# A nanobody against pyrimidine/purine nucleoside phosphorylase

Our target is pyrimidine/purine nucleoside phosphorylase from Gammaproteobacteria.

Target sequence: MPEINQYFDGQVVSIAYQGEHLATTVGVMQSGRYTFNTTQHETMSIIDGEVRVKFAQHTEFTRFSSGSQFQVEADSQFDIEVLRPSAYLCTYS

Starting nanobody, numbered sequentially along its chain: QVQLQESGGGLVQAGGSLRLSCAASGSTSRIVATGWYRQAPGKQRELLASINKNGSTSYADSVKDRFTISRDNAKNTVYLQINSLKPEDTAVYYCNSLVRKSPRRFVEYWGQGTQVTVSS

Folding the sequences together gives this model.
């Protein structure tokens, strides 16, 4: 069954399901700044929108727009600045 | 579940310091991360700092040189040391814990908040 998660007082909402190969979430984020924590390795794809991401132990943000992708290690953390309402797909490995 | 209790707020003169505490009780072993937020009247809650299970920390740029988040695992308590306080830091401060319920199911728990008032 798909599971719904809400984060950051409802500003980020996702639906989790088991994809063909990997556990997967599809989500939407309102504009704003958030800190995400990972427990597994994640590959995050920006489907529609624009964000800036600061990875753990990095000092600068890197920009990701529609059609771009980034990875985050298990048991890590990243800051994300969502510049406009955005949609994403995340796979876990 | 998880209950969070903030303490340590109060009235302080500009330039002063406070240490805020967030004591967690209940099913605390599944807490993934704990963060501190603040909310001034008429504004959205602002994330200030977070600490995850592995001890990694993150700070908002606006407070990074003045605030320090730390954790005492034996007491299930997360602290926020807030130094060099300015009148602009006046707000209700909340702690928040993200708890893993299942592999892909997470729930946020919030404390009731503690008031910090900084006089000029």
């Amino acid at each position: 069954m798909p599971e719904i998660n809400q984060y950051f007082d409802g500003q980020v909402v996702s639906i989790a399901y088991q994809g063909e190969h990997l556990a997967t979430t599809v989500g939407v984020m309102q504009s704003g700044r958030y800190t995400f924590n990972t427990t597994q390795h994640e590959t995050m794809s920006i489907i529609d929108g624009e964000v800036r991401v600061k990875f753990a132990q990095h000092t600068e943000f890197t920009r990701f727009s529609s059609g771009s992708q980034f990875q985050v290690e298990a048991d890590s953390q990243f800051d994300i600045e969502v510049l406009r309402p955005s949609a994403y797909l995340c796979t876990y490995s | 579940q998880v209950q969070l209790q903030e303490s340590g707020g109060g009235l302080v003169q500009a330039g002063g310091s406070l240490r805020l505490s967030c004591a967690a009780s209940g099913s605390t072993s599944r807490i993934v991360a704990t963060g501190w937020y603040r909310q001034a009247p008429g504004k959205q809650r602002e994330l200030l700092a977070s600490i995850n299970k592995n001890g990694s920390t993150s700070y908002a740029d606006s407070v990074k040189d003045r605030f320090t988040i730390s954790r005492d695992n034996a007491k299930n308590t997360v602290y926020l040391q807030i130094n060099s306080l300015k009148p602009e830091d006046t707000a209700v401060y909340y702690c928040n814990s993200l708890v893993r319920k299942s592999p892909r199911r997470f729930v946020e728990y919030w404390g009731q908040g503690t008031q910090v008032t900084v006089s000029s």

Every structure and binding outcome here comes from a prediction model, and none has been measured in an assay.

## CDR2 and CDR3

With histidine in place of the binder's Asn52 and arginine in place of Asn54, both in CDR2, the nanobody is expected to bind more tightly. Asn52 rested against target Asn37. Histidine keeps that contact, reaches target Asp75 and Gln77, and hydrogen-bonds to the backbone of target Thr38. Arg54 trades a hydrogen bond to Asp75's backbone for a salt bridge with its side chain. Either change could help, and both enter our running best, the incumbent.

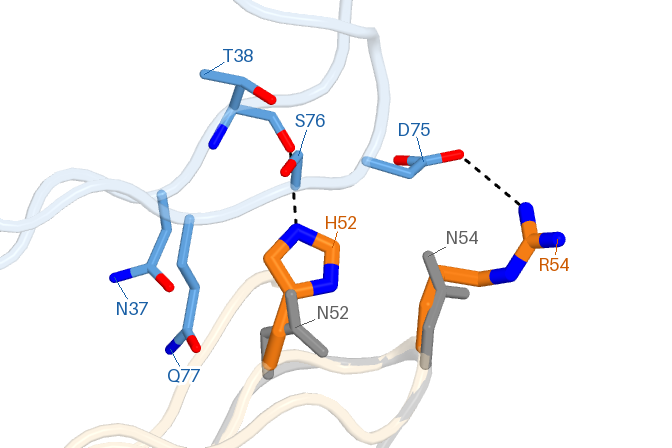
Histidine in place of Asn52 and arginine in place of Asn54 near target Asn37, Thr38 and Asp75, with old side chains gray, new ones orange and target residues blue. Each close-up shows one of several predicted models, with close polar atoms joined by dashes; some don't hold up in repeat predictions, and the text doesn't count them.

In CDR3 we put glutamate in place of Arg100, serine in place of Arg104 and arginine in place of Phe106. This mutant's engagement with the target likely intensifies. Arg100 only grazed target Thr39, whereas glutamate hydrogen-bonds to it. Position 104 shifts from target Ala16 to Tyr92. Arg106 packs against target Tyr7, as phenylalanine did, and adds a salt bridge to target Glu42 and a hydrogen bond to the backbone of target Asn37. We cannot divide the credit, and all three are carried forward.

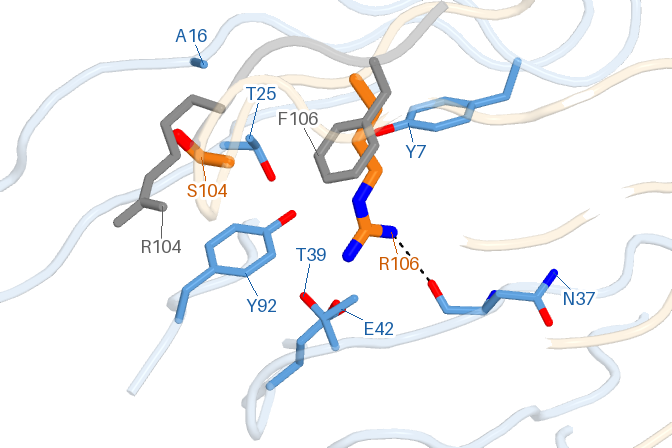
Serine in place of Arg104 and arginine in place of Phe106, with target Tyr7, Ala16, Glu42 and Tyr92.

For the mutant with alanine in place of CDR2's Ser58, binding probably persists about unchanged. Serine hydrogen-bonds to target Thr35 and Asp79, which alanine merely brushes. Perhaps those bonds are worth little more than the bonds to water they replace. The incumbent keeps serine.

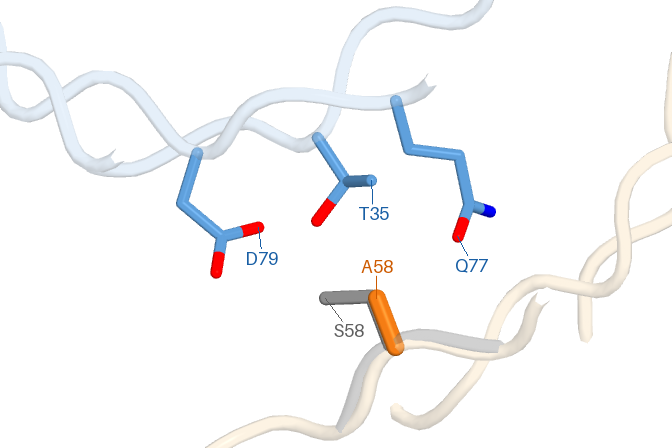
Alanine in place of Ser58, beside target Thr35, Gln77 and Asp79.

## Contacts across the binding loops

With tyrosine in place of Ala33, asparagine in place of Ser56 and aspartate in place of Glu108, the binder is expected to bind far less tightly. In the incumbent, CDR1's Ala33 sits against target Asn37 and Ser56 hydrogen-bonds to target Gln77. CDR3's Glu108 lies on target Tyr7 and bonds to the backbone of target Phe8. Crowding at 33 or shortened reach at 108 could matter, but the model cannot place this mutant reliably, and we set it aside.

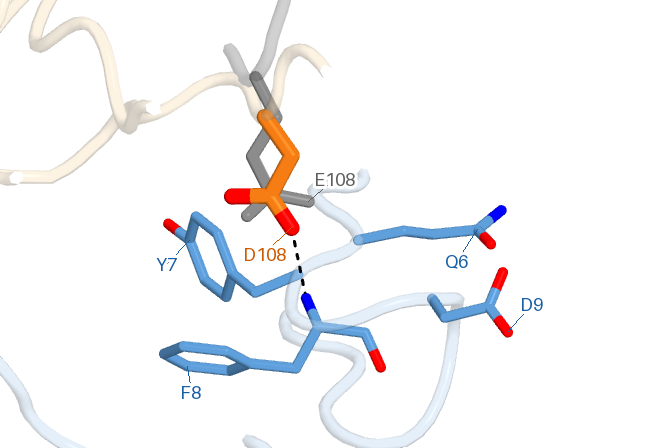
Aspartate in place of Glu108, near target Gln6 through Asp9.

With asparagine in place of Glu108 alone, engagement likely fades sharply, and again no trustworthy complex emerges. Asparagine is shorter and uncharged, so it may be unable to lie along target Tyr7 while bonding to the neighboring backbone. Glutamate stays.

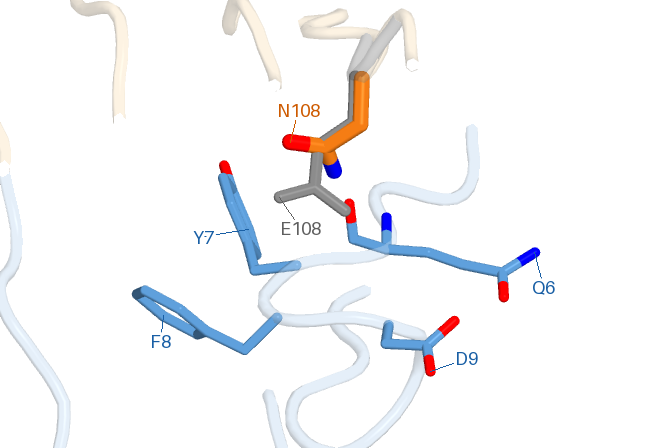
Asparagine in place of Glu108, overlaid on the incumbent's pose near target Tyr7 and Phe8.

For the mutant with valine in place of CDR3's Arg105, binding probably deteriorates greatly. Arginine forms a salt bridge with target Glu3, while short, neutral valine finds no lasting partner. The binder's Arg106 also loses target Glu42, and framework Trp110 leaves target Asp9. That suggests Arg105 helps seat the whole loop, and we keep it.

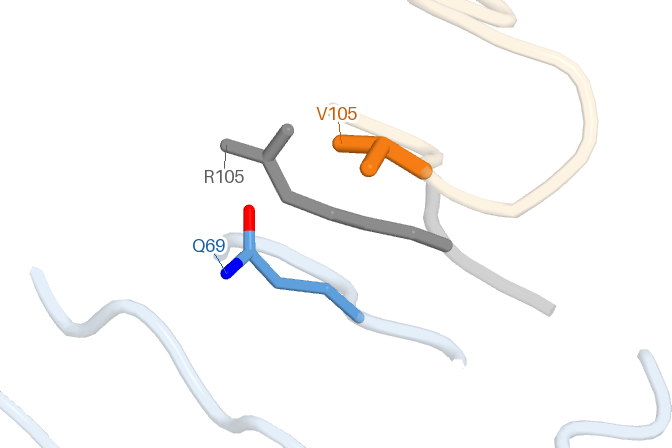
Valine in place of Arg105, with the incumbent overlaid on the mutant's pose and target Gln69 drawn.

## CDR1 and CDR2 near the target's Asp75 and Gln77

With aspartate in place of both Ala33 and Ile51, and asparagine in place of Arg54, the binder is expected to bind much less tightly. Its position on the target is uncertain. The mutations remove the charge that paired with target Asp75 and put an acid where alanine met target Asn37. Ile51 hardly touches the target, so a charge there might instead disturb the nanobody's fold. No single cause is isolated, and none of these mutations is kept.

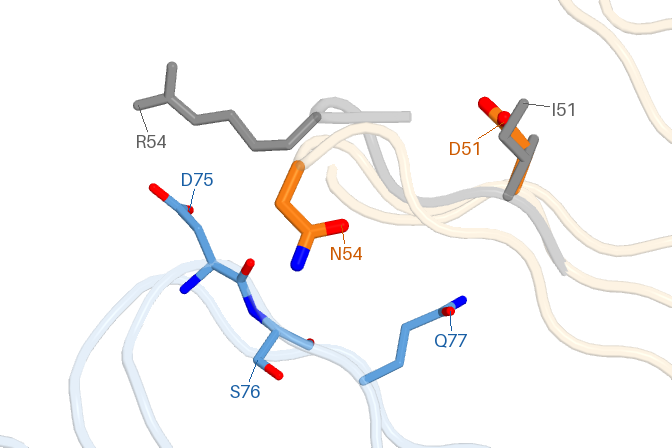
Asparagine in place of Arg54 and aspartate in place of Ile51, overlaid on the incumbent's pose near target Asp75, Ser76 and Gln77.

With tyrosine in place of Arg54, engagement likely fades steeply, leaving no dependable binding geometry. Tyrosine cannot reproduce the salt bridge to target Asp75. The starting design docked with neutral asparagine here, though, so the rigid ring may be a problem too. Arginine remains.

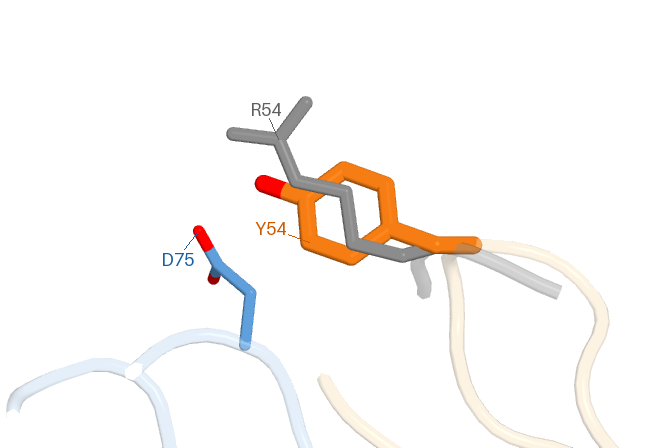
Tyrosine in place of Arg54, near target Asp75.

For the mutant with leucine in place of Ser56, binding probably improves. Serine's hydrogen bond to target Gln77 gives way to packing against target Ser76 and Gln77, and the binder's His52 and Thr57 also let go of Gln77. Even polar residues have carbon surfaces, and covering those apparently repays the losses. This mutant becomes the incumbent.

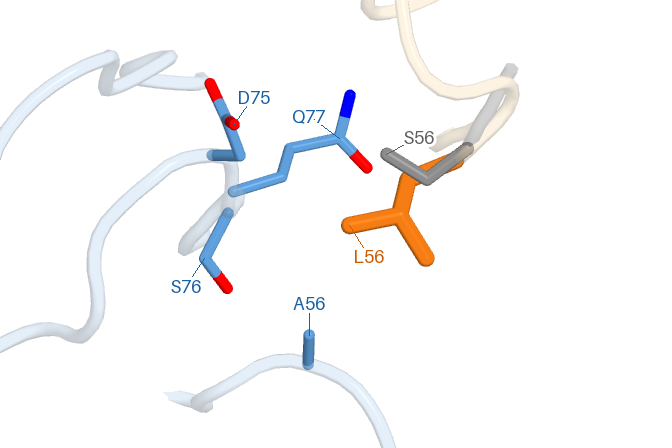
Leucine in place of Ser56, beside target Ala56, Ser76 and Gln77.

With glycine in place of Leu56, the binder is expected to bind far less tightly. The backbones of Gly56 and Thr57 hydrogen-bond to target Gln77, but the side-chain packing is gone and the loop is presumably floppier. Those bonds seem a poor substitute, so leucine stays.

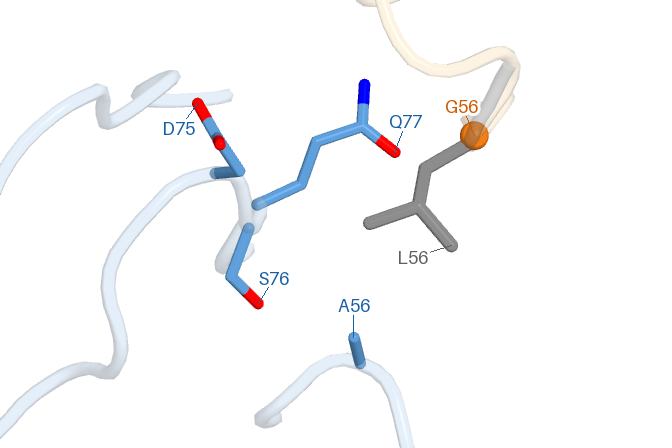
Glycine in place of Leu56, beside target Ser76 and Gln77.

## Both sides of the interface

With serine in place of Glu108, engagement likely fades dramatically, and the model settles on no convincing arrangement. Serine can hydrogen-bond, but is probably too short to cover target Tyr7 and reach the backbone of target Phe8. The incumbent stands.

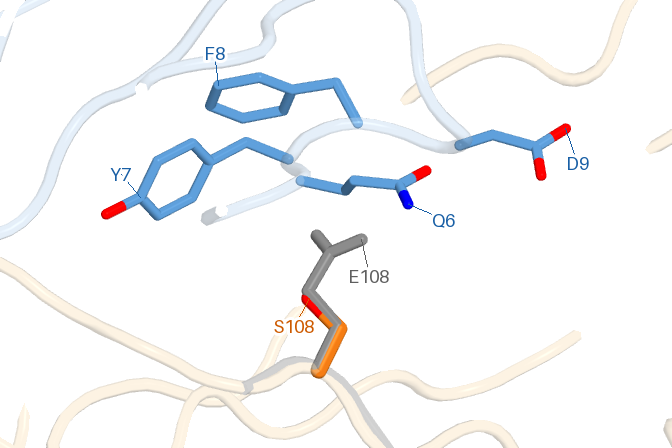
Serine in place of Glu108, overlaid on the incumbent's pose near target Tyr7 and Phe8.

For the mutant with threonine in place of His52 and histidine in place of Ser104, binding probably deteriorates severely. His104 spreads beyond target Tyr92 onto Ala16 and Ala23 through Thr25. Thr52, however, holds only target Asn37, giving up Thr38 and Asp75, and the binder's Val32 and Ala33 slip off Asn37. Those losses may outweigh the gains, or His104 may itself shift the binder. We keep neither.

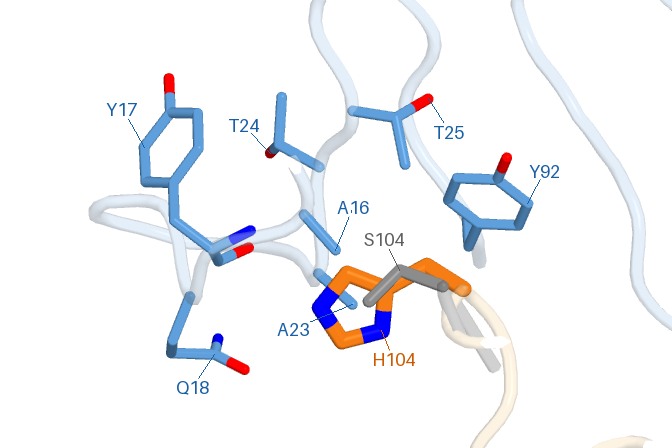
Histidine in place of Ser104, among target Ala16, Tyr17, Thr25 and Tyr92.

With arginine in place of Lys53 and tryptophan in place of Leu56, the binder is expected to bind less tightly. Arg53 forms a salt bridge with target Asp75, which lysine scarcely reached, and tryptophan extends the packing to target Ala56 and Gln57. Across the interface, the binder's Trp110 loses target Asp9, but the contacts don't clearly explain the decline. The incumbent is unchanged.

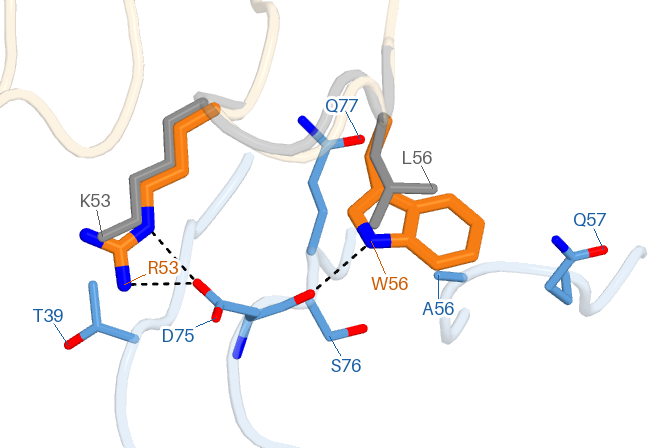
Arginine in place of Lys53 and tryptophan in place of Leu56, near target Ala56, Gln57, Asp75 and Gln77.

With glycine in place of CDR2's Ser50 and glutamine in place of Glu108, engagement likely fades drastically. Ser50 packed against target Thr35 and hydrogen-bonded to target Asn37, and glycine has no side chain for either job. Glutamine keeps glutamate's length but drops its charge. With the docking unresolved and the mutations untested separately, we cannot say that charge is the cause. Both are dropped.

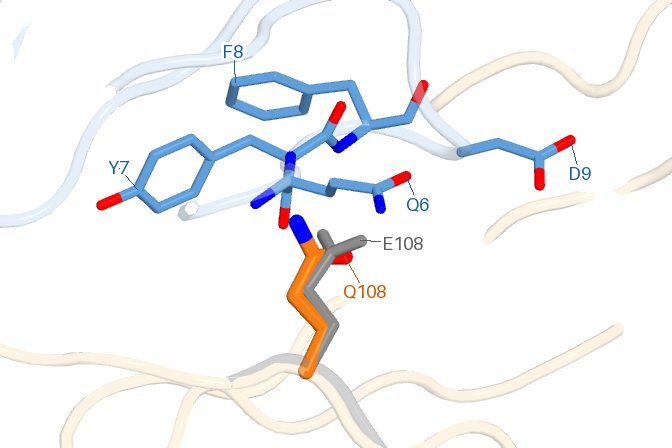
Glutamine in place of Glu108, overlaid on the incumbent's pose near target Tyr7 and Phe8.

For asparagine in place of Glu108, now with Leu56 present, binding probably deteriorates greatly, as it did before. There is still no reliable complex, so packing in CDR2 does not seem to make up for disturbing the contact with target Tyr7 and Phe8. We retain glutamate.

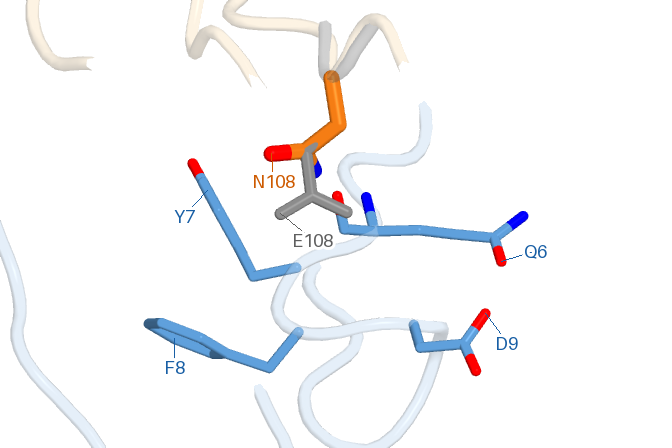
Asparagine in place of Glu108, overlaid on the Leu56 incumbent's pose near target Gln6 through Asp9.

## Around the target's Asn37

With tyrosine in place of His52, the binder is expected to bind much less tightly. The larger ring still touches target Asn37, but turns toward target Thr35 and abandons Thr38 and Asp75. The binder's Val32 and Ala33 lose their hold as well, which suggests that tyrosine pushes CDR1 away. Histidine stays.

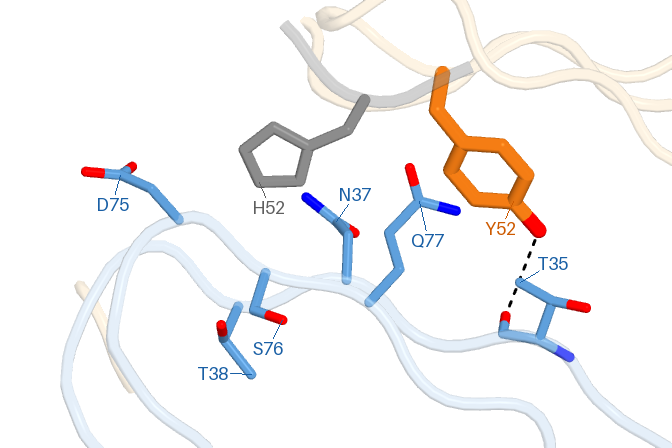
Tyrosine in place of His52, near target Thr35, Asn37, Thr38 and Asp75.

With asparagine in place of His52 and histidine in place of Arg106, engagement likely fades. Asn52 hydrogen-bonds to target Asn37 and the backbone of target Ser76, but no longer meets Thr38 or Asp75. His106 keeps target Tyr7 yet lacks the salt bridge to target Glu42, and the binder's Arg54 loses its bridge to Asp75. The lost charge pairs are a plausible cause, though we cannot single out either mutation. The incumbent holds.

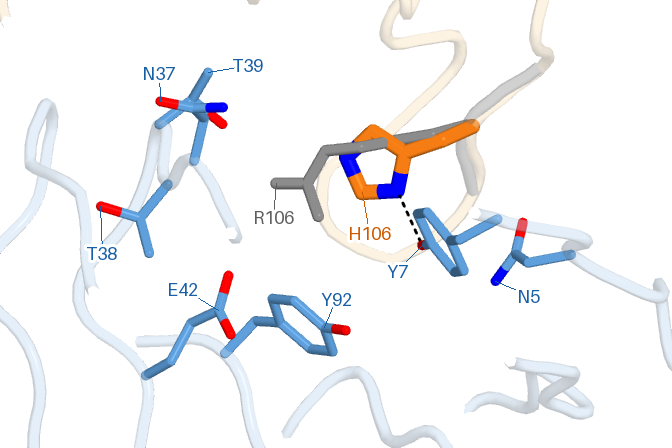
Histidine in place of Arg106, near target Asn5, Tyr7 and Glu42.

## What this target wants

The best design overall is the mutant that introduced Leu56, and it also carries His52, Arg54, Glu100, Ser104 and Arg106. It has a confidently modelled interface and is predicted to bind far better than the start.

Final sequence: QVQLQESGGGLVQAGGSLRLSCAASGSTSRIVATGWYRQAPGKQRELLASIHKRGLTSYADSVKDRFTISRDNAKNTVYLQINSLKPEDTAVYYCNSLVEKSPSRRVEYWGQGTQVTVSS

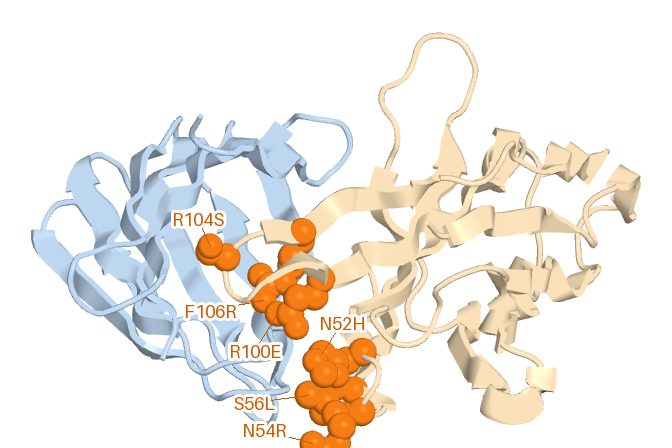
The final complex, with the target pale blue, the binder pale orange and side chains that differ from the start as orange spheres.

The predictions favor a binder that meets the target's acids with long, positive side chains: Arg54 for target Asp75, Arg105 for target Glu3 and Arg106 for target Glu42. They favor glutamate at binder position 108, against target Tyr7 and Phe8, since every mutant that replaces it loses a reliable docking. The backbone at binder positions 104 and 106 bonds to target Asn5 across the side chains tried, while Glu100 offers target Thr39 a polar partner.

In CDR2, the predictions prefer histidine at 52, reaching target Asn37, Thr38 and Asp75, and a medium-sized hydrophobic side chain at 56 to cover target Ser76 and Gln77. Position 58 accepts serine or alanine. They argue against tyrosine at 52 or 54, glycine at 56 and valine at 105, and against extra bulk that gains contacts in one spot while loosening the binder elsewhere.